Target, a universal stress protein: MPTEHRRILVAIDGSHASDRALDEAIGLARLSHAELHIIHVLDDLSISMAFNPYAGYYTGELISQLRQDGAQLLARAAARASAAGAVVQTALYDDLGLPVRERILEIARSWPADLIVMGTHGRRGVDRALLGSCAEGVVRAASVPVLLVRAA

Starting binder, a 93-residue minibinder: SDDDYDLAMYYKDLLLVELDAKESQFTLWVPDPDGEHLQAMEFPDDASAEEILEEVREYLEERGFEEEEIEEILRRFAEAVRILLRIFRRRRR

In silico complex, binder last:
Amino acid sequence: MPTEHRRILVAIDGSHASDRALDEAIGLARLSHAELHIIHVLDDLSISMAFNPYAGYYTGELISQLRQDGAQLLARAAARASAAGAVVQTALYDDLGLPVRERILEIARSWPADLIVMGTHGRRGVDRALLGSCAEGVVRAASVPVLLVRAA
Amino acid sequence: SDDDYDLAMYYKDLLLVELDAKESQFTLWVPDPDGEHLQAMEFPDDASAEEILEEVREYLEERGFEEEEIEEILRRFAEAVRILLRIFRRRRR
Repeated sequence: MPTEHRRILVAIDGSHASDRALDEAIGLARLSHAELHIIHVLDDLSISMAFNPYAGYYTGELISQLRQDGAQLLARAAARASAAGAVVQTALYDDLGLPVRERILEIARSWPADLIVMGTHGRRGVDRALLGSCAEGVVRAASVPVLLVRAA
Repeated sequence: SDDDYDLAMYYKDLLLVELDAKESQFTLWVPDPDGEHLQAMEFPDDASAEEILEEVREYLEERGFEEEEIEEILRRFAEAVRILLRIFRRRRR
């Protein structure tokens, strides 16, 4: 594995853990003079909340609101990274029905990333049962190091 | 404190290093040659990367790992330990 990380991928979702993960990714990008790629992926749960049970389909207005919320989240993250002096780009992914972990892994391979940074829930130790399912899936399948910021 | 989180570095499905910001200590999860488990080695956060890696080397030598295996294991840990030490030292400033 490389001695310095030049391309850091960080996935955020607005949670406290992902916010701390962004702080760590920004700091590492500055120390390593690395490029930071900040992404947000709409997940199946968010899409399910946009489902209209009375009409039997997803409403365009709810989907648009999710996209706007994600864009605002990314804009704030980019502003933080730029203010700290990091070289940053962002992207929003709204591929309905794809697991978030799979999108993260695909981007890590195609960009490519040298390091994935993400927030999750979890406790110390080797016990994987307390890790969030997205983080667990990314850790299991990633071909690069994964730095997890775990909130209790 | 506003540091209510741990850091953990994984590589290829293995937990390598953890940092507990509250306790200011590192935990390295070092392979056990006779078992199916990883063994915890704990270090204070003021230990240098060199000190940490040398203790891991001695541990692996005592457990009978071959020199080439030891170098591969140490290579994985070296990157993770250096990253987490940089994060911790930055936050202490």

The site centered on the target's V146–A151 strand, which paired with the binder's first strand. On one side lay the target's R123–R128 loop, and on the other its N-terminus and the helix carrying R20, E24 and L28, which the binder's second helix reached. All structures and effects on binding were computed, not measured. Each variant was compared with the reference, the best design up to that point, and all substitutions were in the binder.

## Variant 1

This variant combined Y10→Q + D13→A + R91→K. In the starting design, Y10 lay against target V139 and L148, D13 formed a salt bridge with target R128, and R91 formed one with target E24. The combination was predicted to be severely damaging, and the complex could not be modelled reliably. Losing an aromatic contact and a charge pair was a plausible cause, although no substitution was isolated.

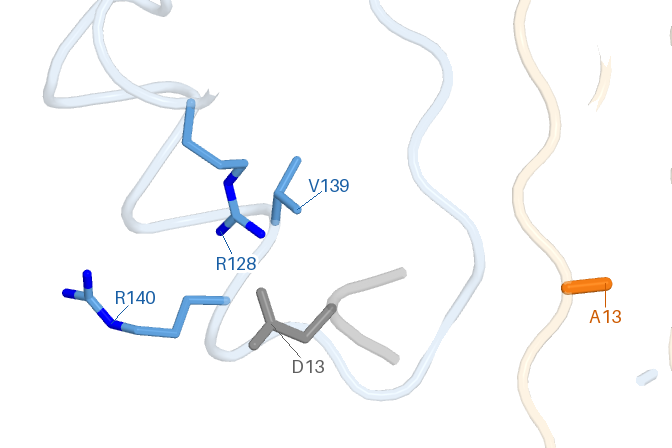
D13→A overlaid on the reference pose near target R128, V139 and R140, with the old side chain gray, the new one orange and target residues blue. In every panel, a dashed line is a polar contact in that particular model; only those that persist from model to model count as bonds in the text.

## Variant 2

W29→V replaced a third-strand tryptophan that rested on target G125 and V126. The calculation strongly disfavored it and gave no dependable binding mode. Valine was probably too short to cover this loop, where glycine leaves the backbone exposed to a broad ring.

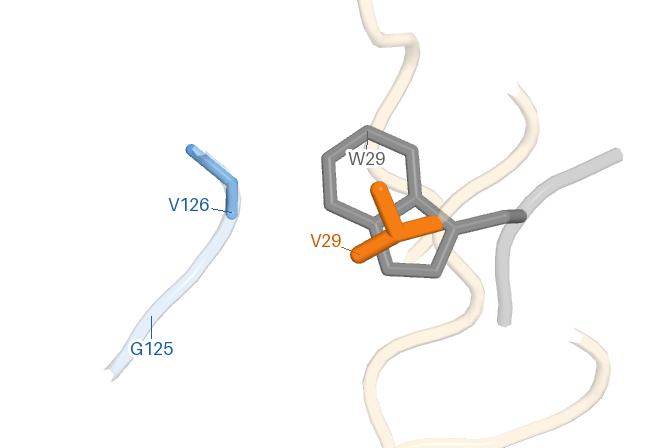
W29→V beside target G125 and V126.

## Variant 3

D2→Y + Y5→W + E79→A altered two regions. Binder D2 grazed target R20, Y5 lay against target R20, V149 and A151, and E79 touched target M1 and hydrogen-bonded to target H5. The variant came out far behind in the prediction. Its placement was too uncertain for contacts to explain the loss.

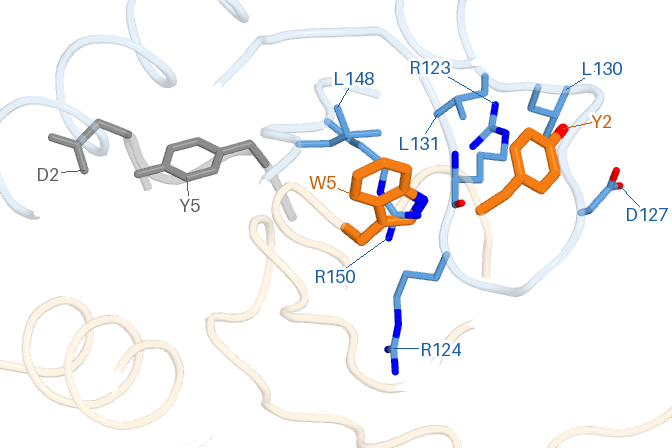
Y5→W and D2→Y overlaid on the reference pose, with target residues including R123, R124, L148 and R150.

## Variant 4

L7→Y changed a first-strand residue that contacted target V149. It was predicted to be beneficial and became the reference. Tyrosine kept that contact while also touching and hydrogen-bonding to target E24. Its ring and hydroxyl apparently suited a spot where a nonpolar strand residue adjoins a carboxylate. Neighboring contacts shifted too, including a new hydrogen bond from binder Y5 to the backbone of target H16.

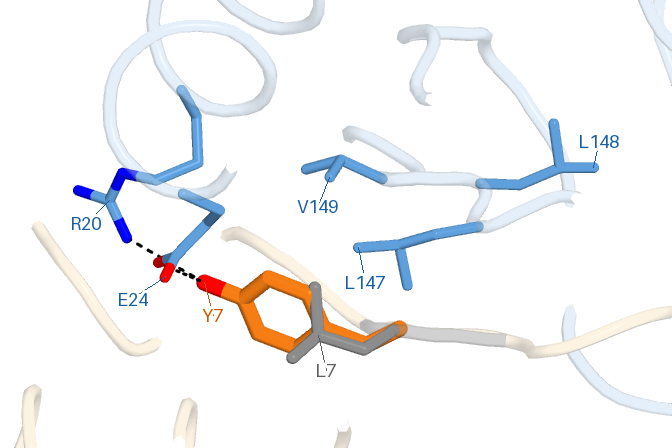
L7→Y among target R20, E24, L147, L148 and V149.

## Variant 5

E79→F replaced a second-helix glutamate that, in the current reference, formed a salt bridge with target R6. The substitution was predicted to stabilize the complex and was carried forward alongside Y7. The phenyl ring settled against target M1, P2, H5 and P145. Burying this largely nonpolar patch probably outweighed the lost charge pair.

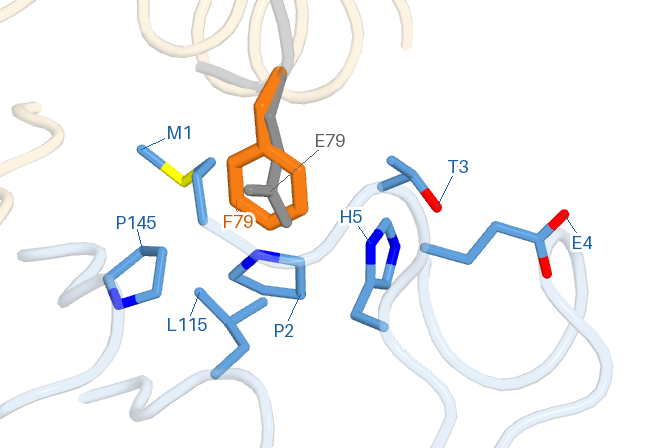
E79→F near target M1, P2, H5 and P145.

## Variant 6

D6→I removed a first-strand aspartate that met target R150 through both a salt bridge and a backbone hydrogen bond. The change was predicted to be highly deleterious. Isoleucine kept the backbone bond and touched target R124 and A152, but the salt bridges to target R150 from both binder position 6 and E18 disappeared. Disruption of this charged cluster may have accounted for the penalty.

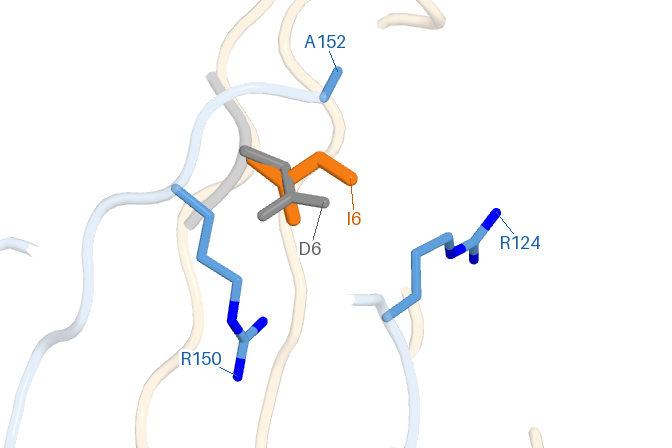
D6→I with target R124, R150 and A152.

## Variant 7

D6→I + M9→V + R76→A repeated that substitution with two others. Binder M9 had contacted target L115 and L147, and R76 had touched target M1. The set was predicted to be neutral, and the reference was unchanged. V9 and A76 made only marginal contact, while I6 now lay against target R150 and A152, and binder E18 kept its salt bridge. The cost of D6→I thus seemed to depend on context, although the contacts did not show which companion offset it.

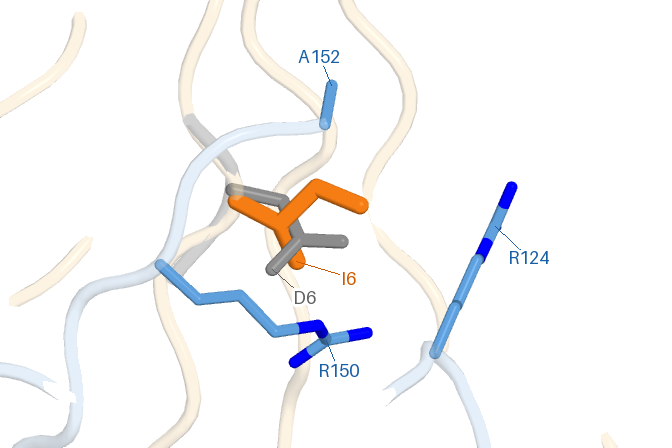
D6→I with target R124, R150 and A152 in the triple variant.

## Variant 8

D3→E lengthened an acidic residue in the binder's N-terminal loop that had no persistent contact with the target. It was predicted to be tolerated, without gain, and was not kept. Glutamate also stayed clear of the target, consistent with a position outside the interface.

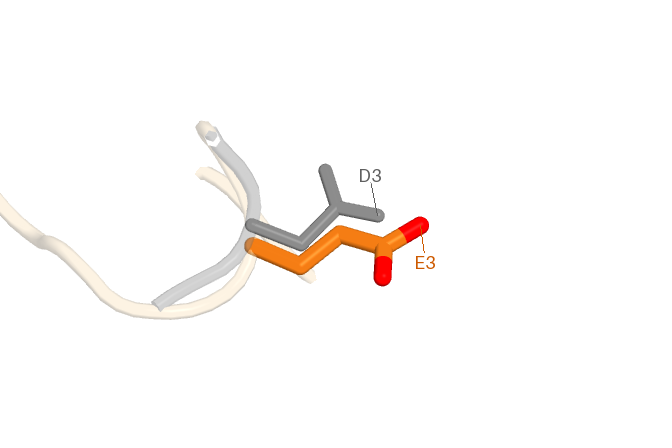
D3→E, with no target residue close enough to be drawn.

## Variant 9

Y10→W enlarged the first-strand ring that lay against target V139 and L148, at a position whose backbone bonded to target V146. This was predicted to destabilize the complex severely, and no reliable arrangement emerged. The bulkier indole may not have fitted beside the paired strands. Together with the glutamine in variant 1, this suggested a need for a ring of about tyrosine's size.

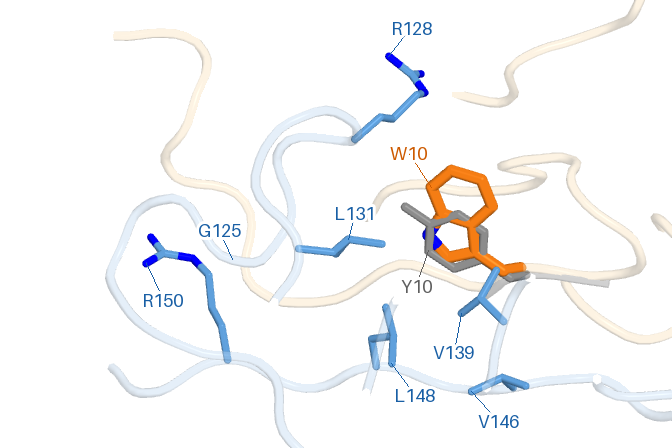
Y10→W among target residues including V139, V146 and L148.

## Variant 10

In M9→I + E18→W + R76→L, the original M9 contacted target L115 and L147, and R76 touched target M1. Binder E18 lay along target R124, hydrogen-bonded to the backbone of target G125 and paired with target R150. The variant was heavily disfavored by the calculation. I9 retained only the L147 contact, L76 brushed M1, and W18 rested on target G125 and V126 without glutamate's polar bonds. Losing those bonds was a likely contributor, though it was not tested alone.

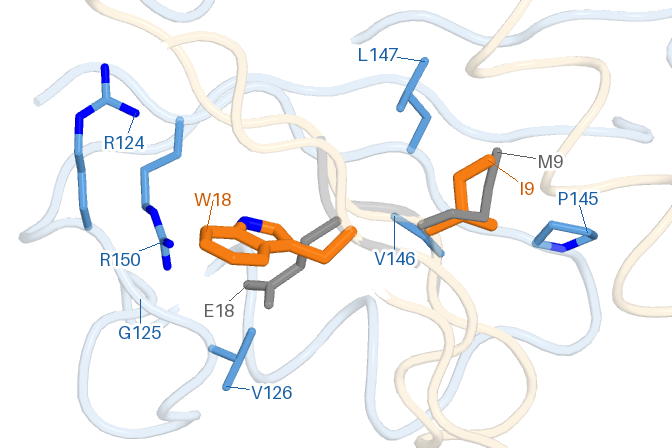
E18→W and M9→I, with target residues including R124, G125, V126, L147 and R150.

## Variant 11

F79→L exchanged the ring that covered target M1, P2, H5 and P145 for an aliphatic side chain. It came out behind in the prediction. Leucine still reached M1 and H5 but lost both prolines, suggesting that hydrophobicity alone was insufficient and that the patch needed phenylalanine's reach and flat face.

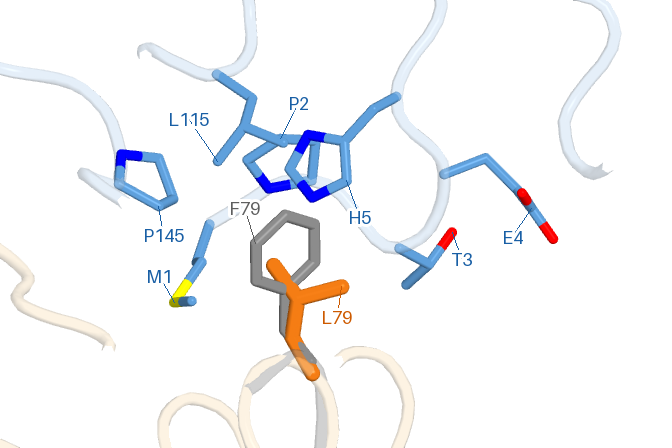
F79→L near target M1, P2, H5 and P145.

## Variant 12

L15→V shortened a second-strand residue that, like binder W29, contacted target G125 and V126. The predicted effect was very damaging, leaving the binder's position unresolved. Valine is similarly nonpolar but branches closer to the backbone, so it may have fallen short of the loop.

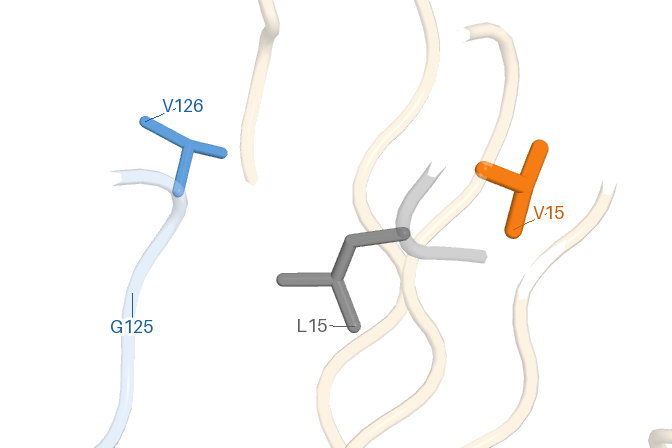
L15→V overlaid on the reference pose beside target G125 and V126.

## Variant 13

L84→P altered a second-helix residue that only skimmed target L147. It was predicted to be strongly deleterious, and no trustworthy complex was obtained. So small a contact could hardly explain this. More likely, proline, which cannot donate a backbone hydrogen bond, distorted the helix presenting binder F79, I83 and I87.

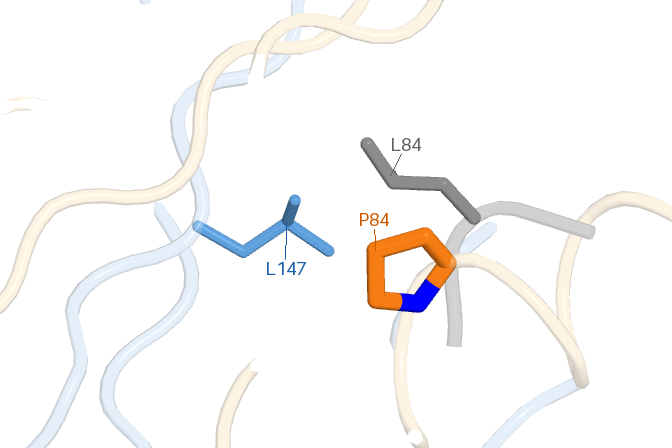
L84→P near target L147.

## Variant 14

Y7→M replaced the tyrosine that touched target V149 and hydrogen-bonded to target E24. The calculation disfavored the change. Methionine contacted target E24, L147 and V149 but, like the original leucine, offered no hydroxyl to the carboxylate. Binder D2 also lost a salt bridge with target R20, while binder D6 gained one. The comparison supported a role for tyrosine's hydrogen bond beyond simple filling of space.

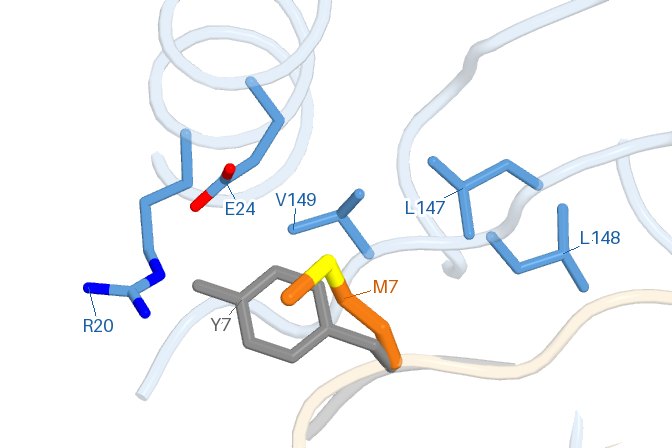
Y7→M among target R20, E24, L147, L148 and V149.

## Variant 15

D13→G + E18→S + I83→T changed a loop, a strand and a helix. Binder D13 and E18 formed salt bridges with target R128 and R150, respectively, and I83 lay against target H5 and L28. The combination was predicted to destabilize the complex. G13 kept only a backbone bond to target V139, and S18 made no lasting contact, whereas T83 preserved isoleucine's contacts and added a hydrogen bond to H5. The lost salt bridges were the more probable cause.

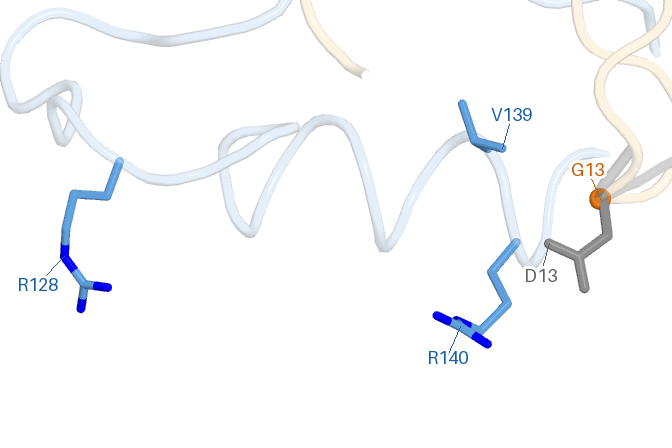
D13→G near target R128, V139 and R140.

## Variant 16

M9→V + I83→T + R90→H involved the first strand and second helix. Binder M9 contacted target L115 and L147, I83 touched target H5 and L28, and R90 paired with target E24 and lay against target G27. The set was predicted to be advantageous and became the reference. V9 made only light contact with target P145–L147, and H90 with target L31. T83 again hydrogen-bonded to target H5, and binder R86 now did so too. These polar contacts may have driven the gain, but no single substitution could be credited.

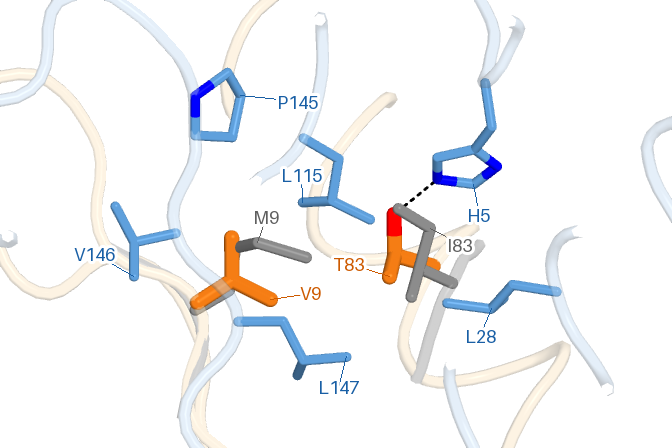
I83→T and M9→V, with target H5, L28, L115 and P145–L147.

## Final design and target preferences

Variant 16 was the best design overall, carrying L7→Y + M9→V + E79→F + I83→T + R90→H. It came out far ahead of the starting binder in the prediction, with a confidently modelled interface.

Final binder: SDDDYDYAVYYKDLLLVELDAKESQFTLWVPDPDGEHLQAMEFPDDASAEEILEEVREYLEERGFEEEEIEEILRRFAFAVRTLLRIFRHRRR

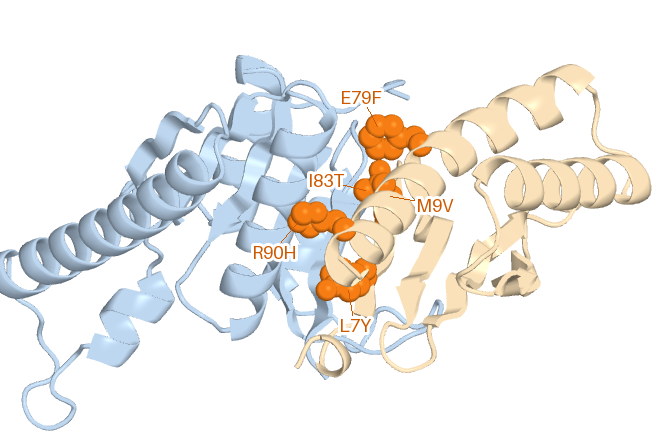
The final complex, with the target pale blue, the binder pale orange and side chains that differ from the start shown as orange spheres.

The predictions favored a binder strand paired with the target's edge, with binder positions 6, 8 and 10 bonded to the backbone of target R150, L148 and V146. Along that strand, they favored tyrosine at position 7 to span target V149 and E24, and tyrosine at position 10 against target V139 and L148. The target's G125–V126 loop was best covered by the large nonpolar side chains of binder L15 and W29, and its N-terminal patch with P145 by binder F79.

The calculations also favored keeping acidic residues near the target's arginines, namely binder D13 by R128 and binder D6 and E18 by R150. The evidence for D13 and E18 came only from combined substitutions, and that for D6 depended on context. Valine at 9, threonine at 83 and histidine at 90 were favored as a set, while position 3 accepted either acid. The changes to avoid, according to the predictions, were valine at 15 or 29, tryptophan at 10, aliphatic replacements for the rings at 7 and 79, and proline within the second helix.